Target, a PPOX class F420-dependent oxidoreductase from Nocardioides agariphilus: MTLVNQALRDLVATGPLCHLSTVNPDGSPQVTVVWVGVDGDDLVTAHLPHNQKVRNMERDPRVVLSFLGPHEEGAFLQPYAVVQARATVVPSDAAWDLLDRLAKVYVGPDTTFPAPRSPGFVVRYAIEKVGGIGPWAS

Starting minibinder, 70 residues: MSAEIAEALMNFLDDEDIEELRGNGFTSEDIEELRRMYRKYVSSPDREERRRALREIIEFLKERIERARQ

The two are predicted to dock like this:
């Protein structure tokens, strides 16, 4: 079983729009937009503040990531990936470096992440299911 | 620049993030402009349009941060 299949890996490498859904203490969903990368067999995000989404994932590791697929002029349907995963939050001095790497993917190769370096969090997402519409879906 | 501002750069704003920006000297006008730019980002189906929207957001934040240091 491939945890990050090649089609999903190719999509994530383009810097796609991603919505991350986490579970609040009262069981309601929180949805935010994040930059996402790949590290080995996992998807990864980085965060500097210990904010609500990071605290949500520490308490309840169930997440969904939705990725917008490639746009094709004239198409009636835009593909998308839906990834069900379990998150592992790790306090990390590498969080800023991951953000800087993702800035080059999402914004451009000459971009340096503009926030001052500080410690943060890296979140790893162990994939359970990949759906949606496109070559990444099982 | 605070961790909240860094979050705004890559983890787009909800109401709680907005309150943190107000606490860091962003005016209501700054926040409305930032919301407009983020709406452009999240509503653009095309990758190059989204990339341009992110560059605008980054330049806006850099300019605001530089003004705060004076």
């Amino acid at each position: 079983m491939t945890l990050v299949n090649q089609a999903l890996r190719d999509l994530v490498a383009t810097g796609p729009l991603c919505h991350l859904s986490t579970v609040n203490p009262d069981g309601s969903p929180q949805v935010t937009v994040v930059w996402v990368g790949v590290d080995g067999d996992d998807l990864v995000t980085a965060h500097l503040p210990h904010n609500q989404k990071v605290r949500n994932m520490e308490r309840d590791p169930r997440v969904v990531l939705s990725f917008l697929g490639p746009h094709e002029e004239g198409a009636f349907l835009q593909p998308y990936a839906v990834v069900q995963a379990r998150a592992t939050v790790v306090p990390s001095d590498a969080a800023w470096d991951l953000l800087d790497r993702l800035a080059k993917v999402y914004v451009g190769p000459d971009t340096t992440f503009p926030a001052p370096r500080s410690p943060g969090f890296v979140v790893r997402y162990a994939i359970e299911k990949v759906g949606g519409i496109g070559p990444w879906a099982s | 620049m605070s961790a909240e501002i860094a979050e705004a750069l890559m983890n787009f704003l909800d109401d709680e993030d907005i309150e943190e920006l107000r606490g860091n000297g962003f005016t209501s006008e700054d926040i409305e402009e930032l919301r407009r730019m983020y709406r452009k980002y999240v509503s653009s189906p095309d990758r190059e349009e989204r990339r341009r929207a992110l560059r605008e957001i980054i330049e806006f934040l850099k300019e605001r941060i530089e003004r705060a240091r004076q």

The target's site spans a strand carrying Val33, loops bearing Leu17, Trp35, Phe113 and Pro114, and helices presenting Lys53 and Val107. All structures and binding outcomes here are computed predictions; none is measured. Each candidate makes substitutions in the incumbent, the best binder so far. Residues belong to the binder unless marked as the target's.

## Candidate 1

If I introduce A3R, S44P, R47K and R50A, does predicted binding go down?

Prediction: Yes, it drops sharply. In the incumbent, Ala3 meets target Leu48 and Pro49, while Arg47 and Arg50 rest on target Thr14 and Leu17, respectively. The variant cannot be placed reliably, leaving the cause unclear.

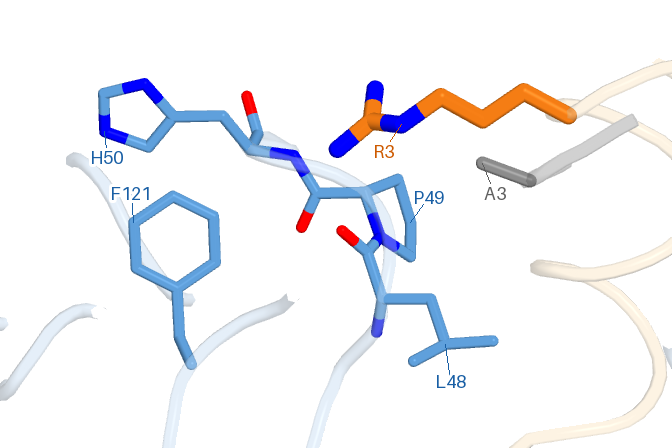
A3R overlaid on the incumbent's pose near target Leu48 and Pro49, with the old side chain gray, the new orange and target residues blue. These views use one predicted model apiece and draw its polar contacts as dashes; some don't hold up in repeat predictions, and the text doesn't count them.

## Candidate 2

Compare the M1W, R50Y variant with the incumbent: which is predicted to bind more tightly?

Prediction: The incumbent, by far. Aromatic rings replace flexible chains lying against target Pro116 and Leu17. They may fit poorly, but no dependable pose confirms this.

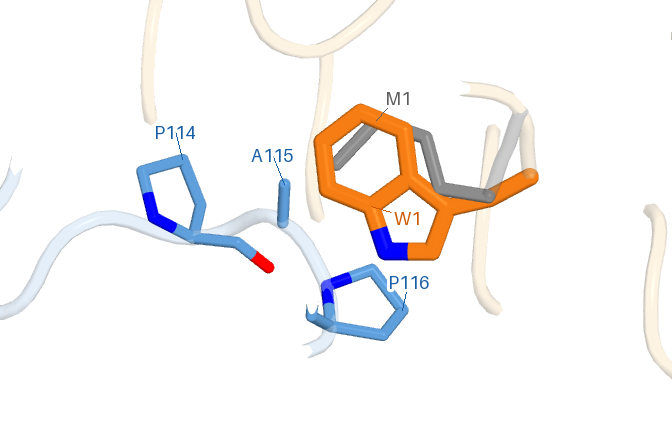
M1W beside target Pro114, Ala115 and Pro116.

## Candidate 3

Would Y41N and R50Y disrupt modelled binding?

Prediction: Yes, severely. Tyr41 in helix 3 and Arg50 in helix 4 both contact target Leu17. Changing both may uncover that hydrophobic residue, although the variant's placement is uncertain.

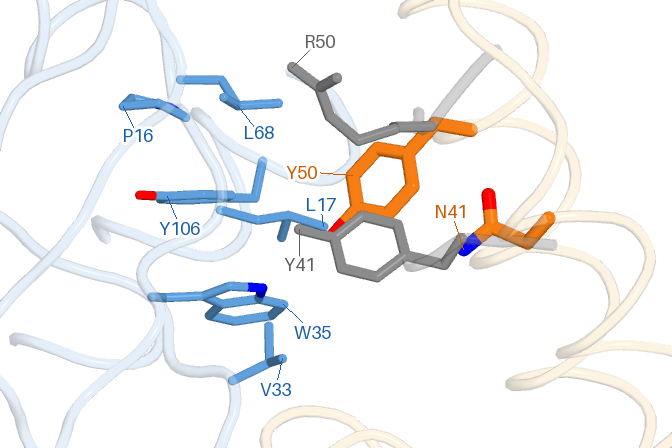
Y41N and R50Y around target Leu17, Val33 and Trp35.

## Candidate 4

I need predicted binding at least as good as the incumbent's. Does N11F with P45Q clear that bar?

Prediction: No, it falls far short. Residue 11 trades target Val34 for target Trp35 and Phe113, while loop residue 45 releases target His71 and Gln78. Arg50 also leaves target Leu17, suggesting that the new aromatic packing comes with a wider disturbance.

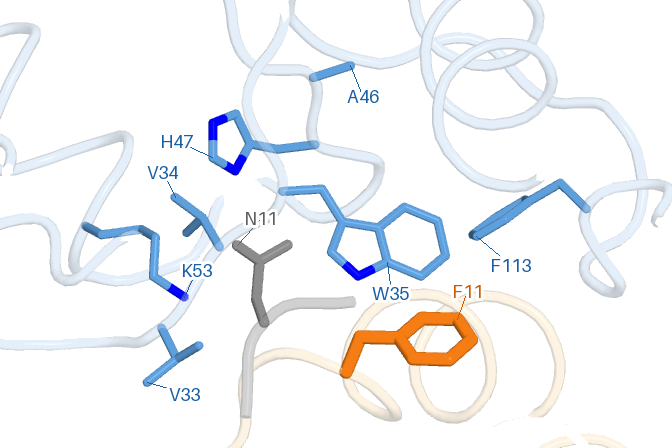
N11F among target Val34, Trp35 and Phe113.

## Candidate 5

If we introduce P45S and D46L, should we expect improvement?

Prediction: No, expect no meaningful change. Ser45 keeps the backbone hydrogen bond to target Gln78, and Leu46 takes over packing against target His71, perhaps compensating for the missing proline. The incumbent stays.

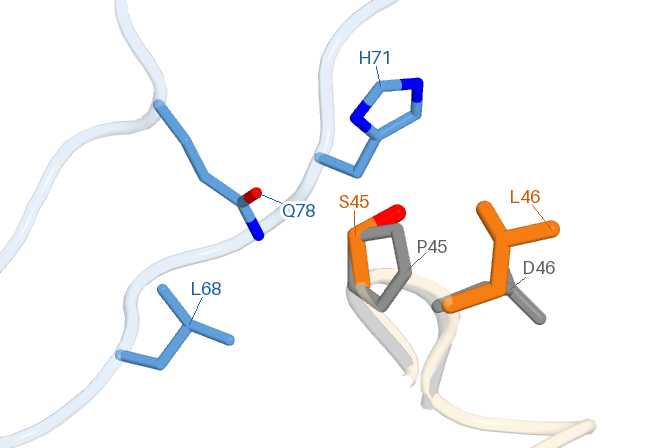
P45S and D46L near target His71 and Gln78.

## Candidate 6

If I introduce E16S and V42N, does computed binding fall?

Prediction: Yes, steeply. Glu16 only grazes target Gln52, and residue 42 brushes target Leu17 and Val33 before and after. Phe12 loses its backbone hydrogen bond with target Val33, but the local contacts hardly explain so large a decline.

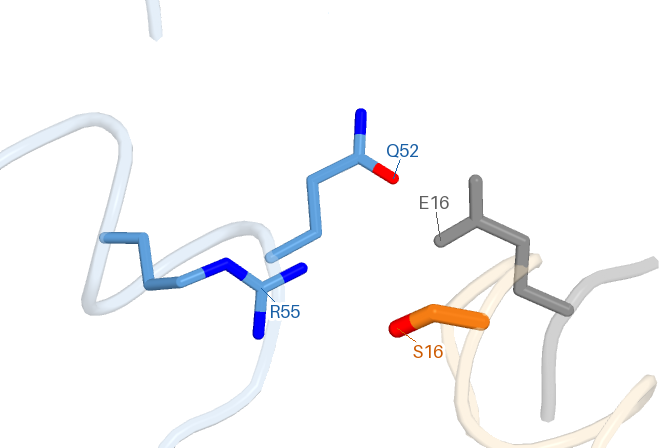
E16S near target Gln52 and Arg55.

## Candidate 7

Which is expected to bind more tightly, the R50M, I58Y variant or the incumbent?

Prediction: The incumbent, by a wide margin. Tyr58 retains target Val107, adds target Thr111 and Pro114, and hydrogen-bonds to the target's Thr112 backbone. However, Met50 leaves target Leu17, and hydrogen bonds to target Val33 and Gln30 disappear. The losses apparently outweigh the gains.

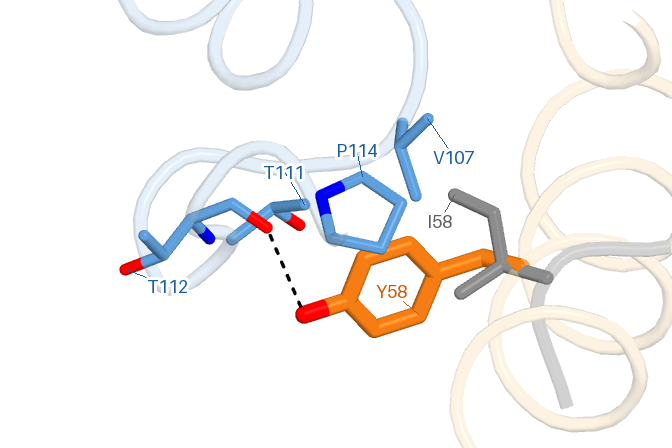
I58Y beside target Val107, Thr111, Thr112 and Pro114.

## Candidate 8

Would A3R, L9F, P45R and D46E disrupt predicted binding?

Prediction: No, it looks undisturbed. Helix 1 positions 3 and 9 lose their packing, while Arg45 and Glu46 hydrogen-bond to target His71. These polar gains may offset the loss, and the incumbent remains.

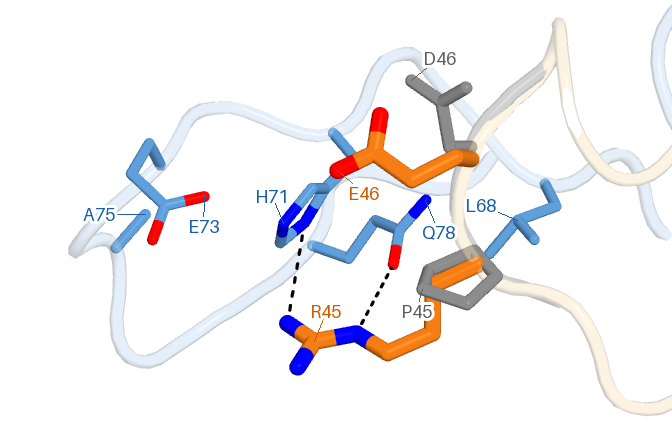
P45R and D46E near target His71, Glu73 and Gln78.

## Candidate 9

Does the M10F, L54K variant at least match the incumbent's predicted binding?

Prediction: No, it falls far below. Met10 nestles against target Trp35, Leu99 and Phe113, and Leu54 against target Trp35, Tyr106 and Val107. No trustworthy pose emerges, but a bulky ring or a buried charge could upset this hydrophobic patch.

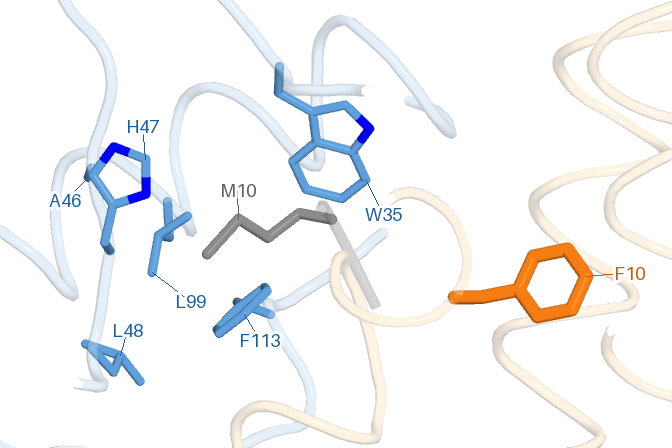
M10F overlaid on the incumbent's pose among target Trp35, Leu99 and Phe113.

## Candidate 10

Should we expect A3N, F12W, D14G and L54D to improve the binder?

Prediction: No, expect a large decline. Glycine removes the side chain that hydrogen-bonds to target Gln30, and Asp54 brings charge to a hydrophobic contact. Either might hurt, but the variant has no reliable pose and no substitution is isolated.

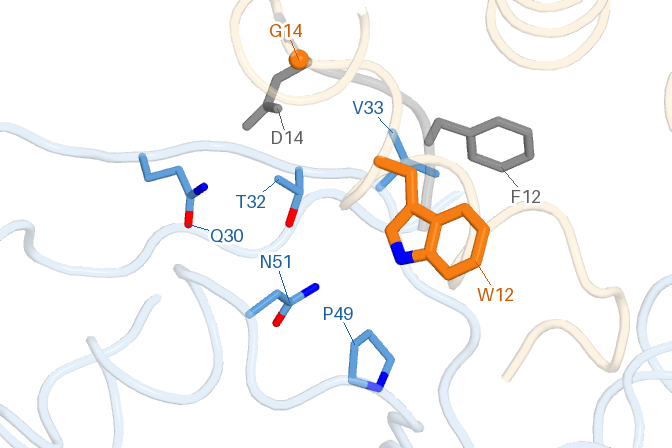
F12W and D14G overlaid on the incumbent's pose near target Gln30 and Val33.

## Candidate 11

If I make A3V, E16T, P45Q and I58W, does modelled binding weaken?

Prediction: Yes, greatly. Larger side chains replace Ala3, against target Leu48 and Pro49, and Ile58, against target Val107. Crowding is conceivable, though the structure is too uncertain to show it.

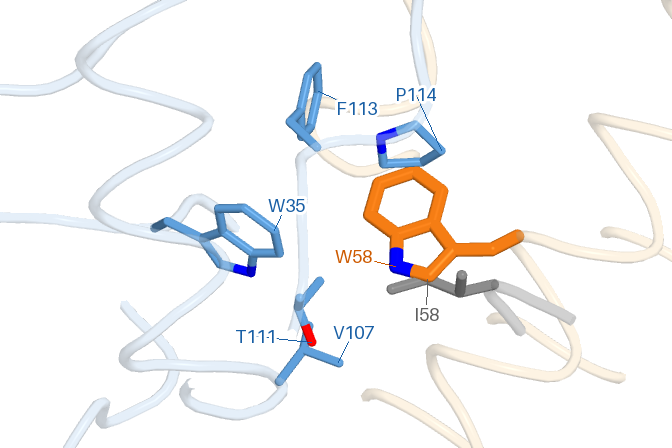
I58W near target Trp35, Val107 and Pro114.

## Candidate 12

Compare the E7N, L54S variant with the incumbent: which has tighter predicted binding?

Prediction: The incumbent, by far. Asn7 lacks Glu7's salt bridge to target Lys53 and hydrogen bond to target Asn51. Small, polar Ser54 loses target Trp35 and only skims target Tyr106 and Val107. Both losses may contribute.

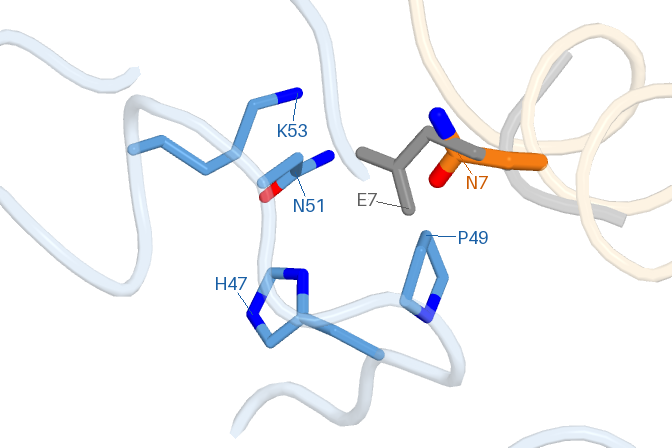
E7N beside target Pro49, Asn51 and Lys53.

## Candidate 13

Would L9F, F12V, P45N and L54M disrupt computed binding?

Prediction: Yes, it weakens. Phe9 preserves packing on target Phe113 and Pro114, but Val12 loses the backbone bond to target Val33, and Asn45 releases target His71 and Gln78. Met54 loses target Tyr106 yet keeps target Trp35 and Val107, perhaps because it remains hydrophobic.

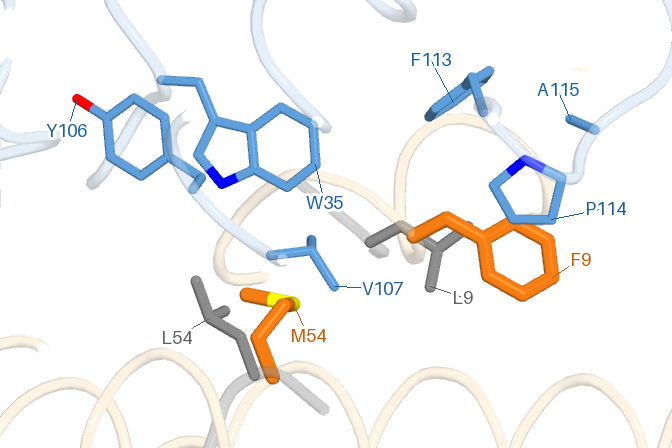
L54M and L9F near target Trp35, Val107 and Phe113.

## Candidate 14

I need to equal or beat the incumbent's predicted binding. Does A3E with R50T qualify?

Prediction: No, it misses by a long way. Glu3 puts charge where alanine meets nonpolar target Leu48 and Pro49, and Thr50 may be too short to reach target Leu17. Without a dependable pose, both explanations are tentative.

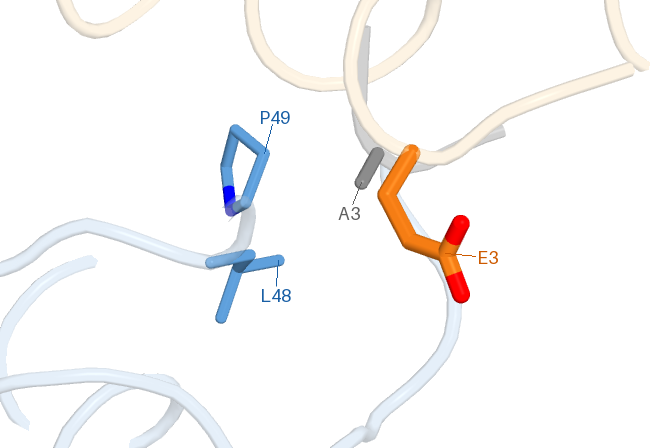
A3E beside target Leu48 and Pro49.

## Candidate 15

If we introduce A6W, E7S, M10P and A68I, should we expect improvement?

Prediction: Yes, improvement is expected, and all four enter the new incumbent. Residue 6 moves from target Leu48 and Phe113 to target Pro114 and Ala115. Pro10 keeps methionine's partners, target Trp35, Leu99 and Phe113. Ser7 gives up the salt bridge to target Lys53, and Ile68 makes no lasting contact. Tryptophan's broad ring against the target's proline plausibly helps, though its share cannot be separated.

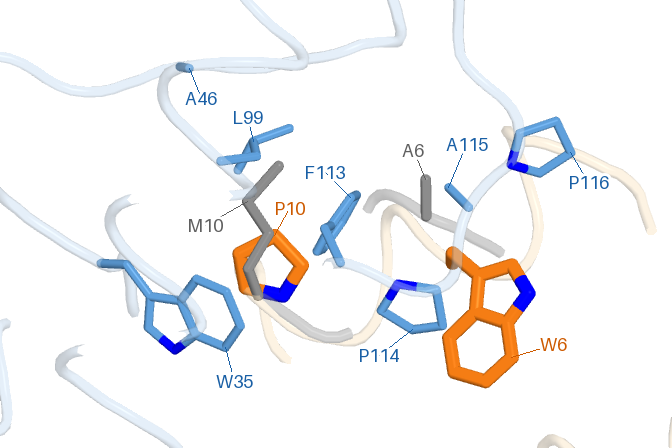
M10P and A6W among target Trp35, Phe113, Pro114 and Ala115.

## Candidate 16

If I introduce W6F, S44F, R47Y and R50L, does predicted binding go down?

Prediction: Yes, it drops heavily. The ring against target Pro114 and Ala115 shrinks, and the arginines on target Thr14 and Leu17 are replaced. The variant's placement is unreliable, so the cause remains open.

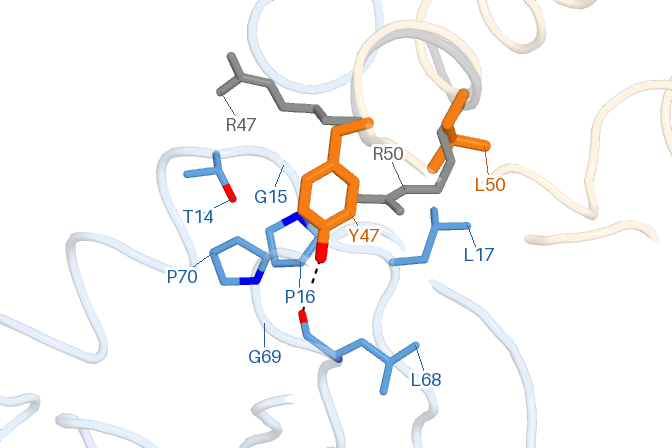
R47Y and R50L near target Thr14 and Leu17.

## Candidate 17

Which is modelled to bind more tightly, the L9E, N11Q variant or the incumbent?

Prediction: Neither; they look equivalent, so the incumbent stays. Glu9 abandons leucine's packing on target Trp35 and Pro114, and residue 11 exchanges a hydrogen bond to target Lys53 for contact with target Val33. The binder shifts, bringing Leu54 onto target Trp35 and Ile58 and Leu61 onto target Pro114, which may compensate.

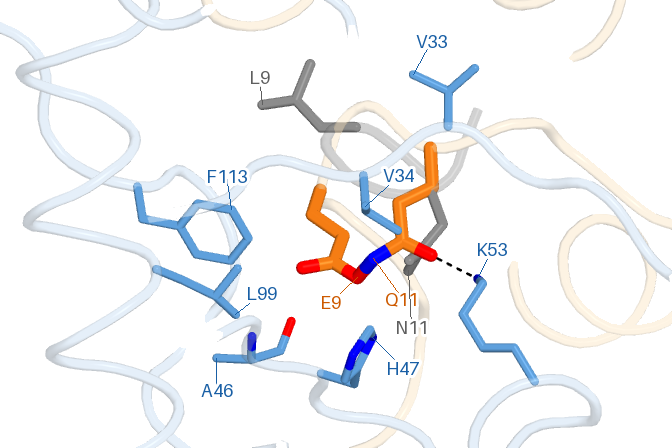
N11Q and L9E near target Val33, Lys53 and Phe113.

## Candidate 18

Would Y41V and V42L disrupt predicted binding?

Prediction: No, they enhance it, and both are kept. Val41 surrenders tyrosine's contact with target Leu17, while the longer Leu42 settles against that residue, which valine only grazes. Trp6 gains target Phe113, and Leu9's backbone hydrogen-bonds to target Trp35, although bonds to target Lys53 and Gln78 are lost. The pair may let helix 1 seat better.

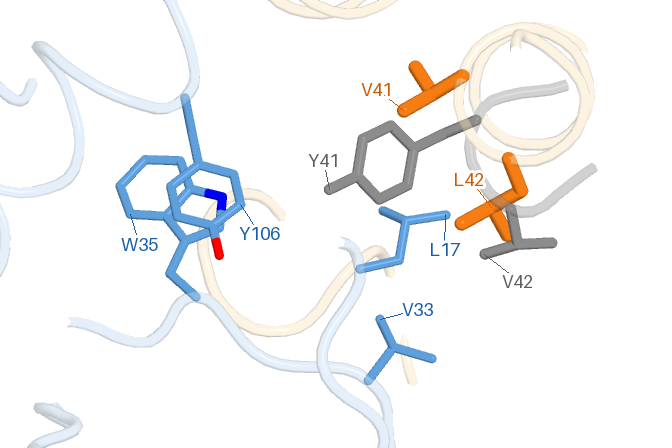
Y41V and V42L around target Leu17, Val33 and Trp35.

## What this target wants

The best design is candidate 18, predicted to bind far better than the start and carrying A6W, E7S, M10P, Y41V, V42L and A68I: MSAEIWSALPNFLDDEDIEELRGNGFTSEDIEELRRMYRKVLSSPDREERRRALREIIEFLKERIERIRQ

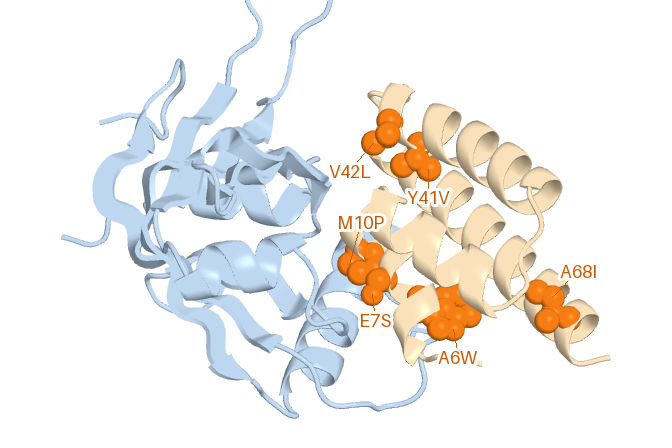
The final complex, target pale blue and binder pale orange, with side chains that differ from the start as orange spheres.

The predictions favor broad hydrophobic coverage. Aromatic Trp6 and nonpolar Leu9 and Pro10 cover the target's Trp35 and Phe113–Ala115 loop. Phe12 and Leu42 meet target Leu17, while aliphatic Leu54 and Ile58 hold target Val107. Polar contacts complete the interface: Asp14 pairs with target Lys53, and Arg51 and Arg55 hydrogen-bond to the target's backbone at Lys104, Val105 and Val107.

They also favor keeping Arg50 against target Leu17 and avoiding polar or charged residues at position 54. Every candidate altering either position fares worse, though always with other substitutions present. Positions 9, 45 and 46 tolerate some replacements, apparently when other contacts compensate.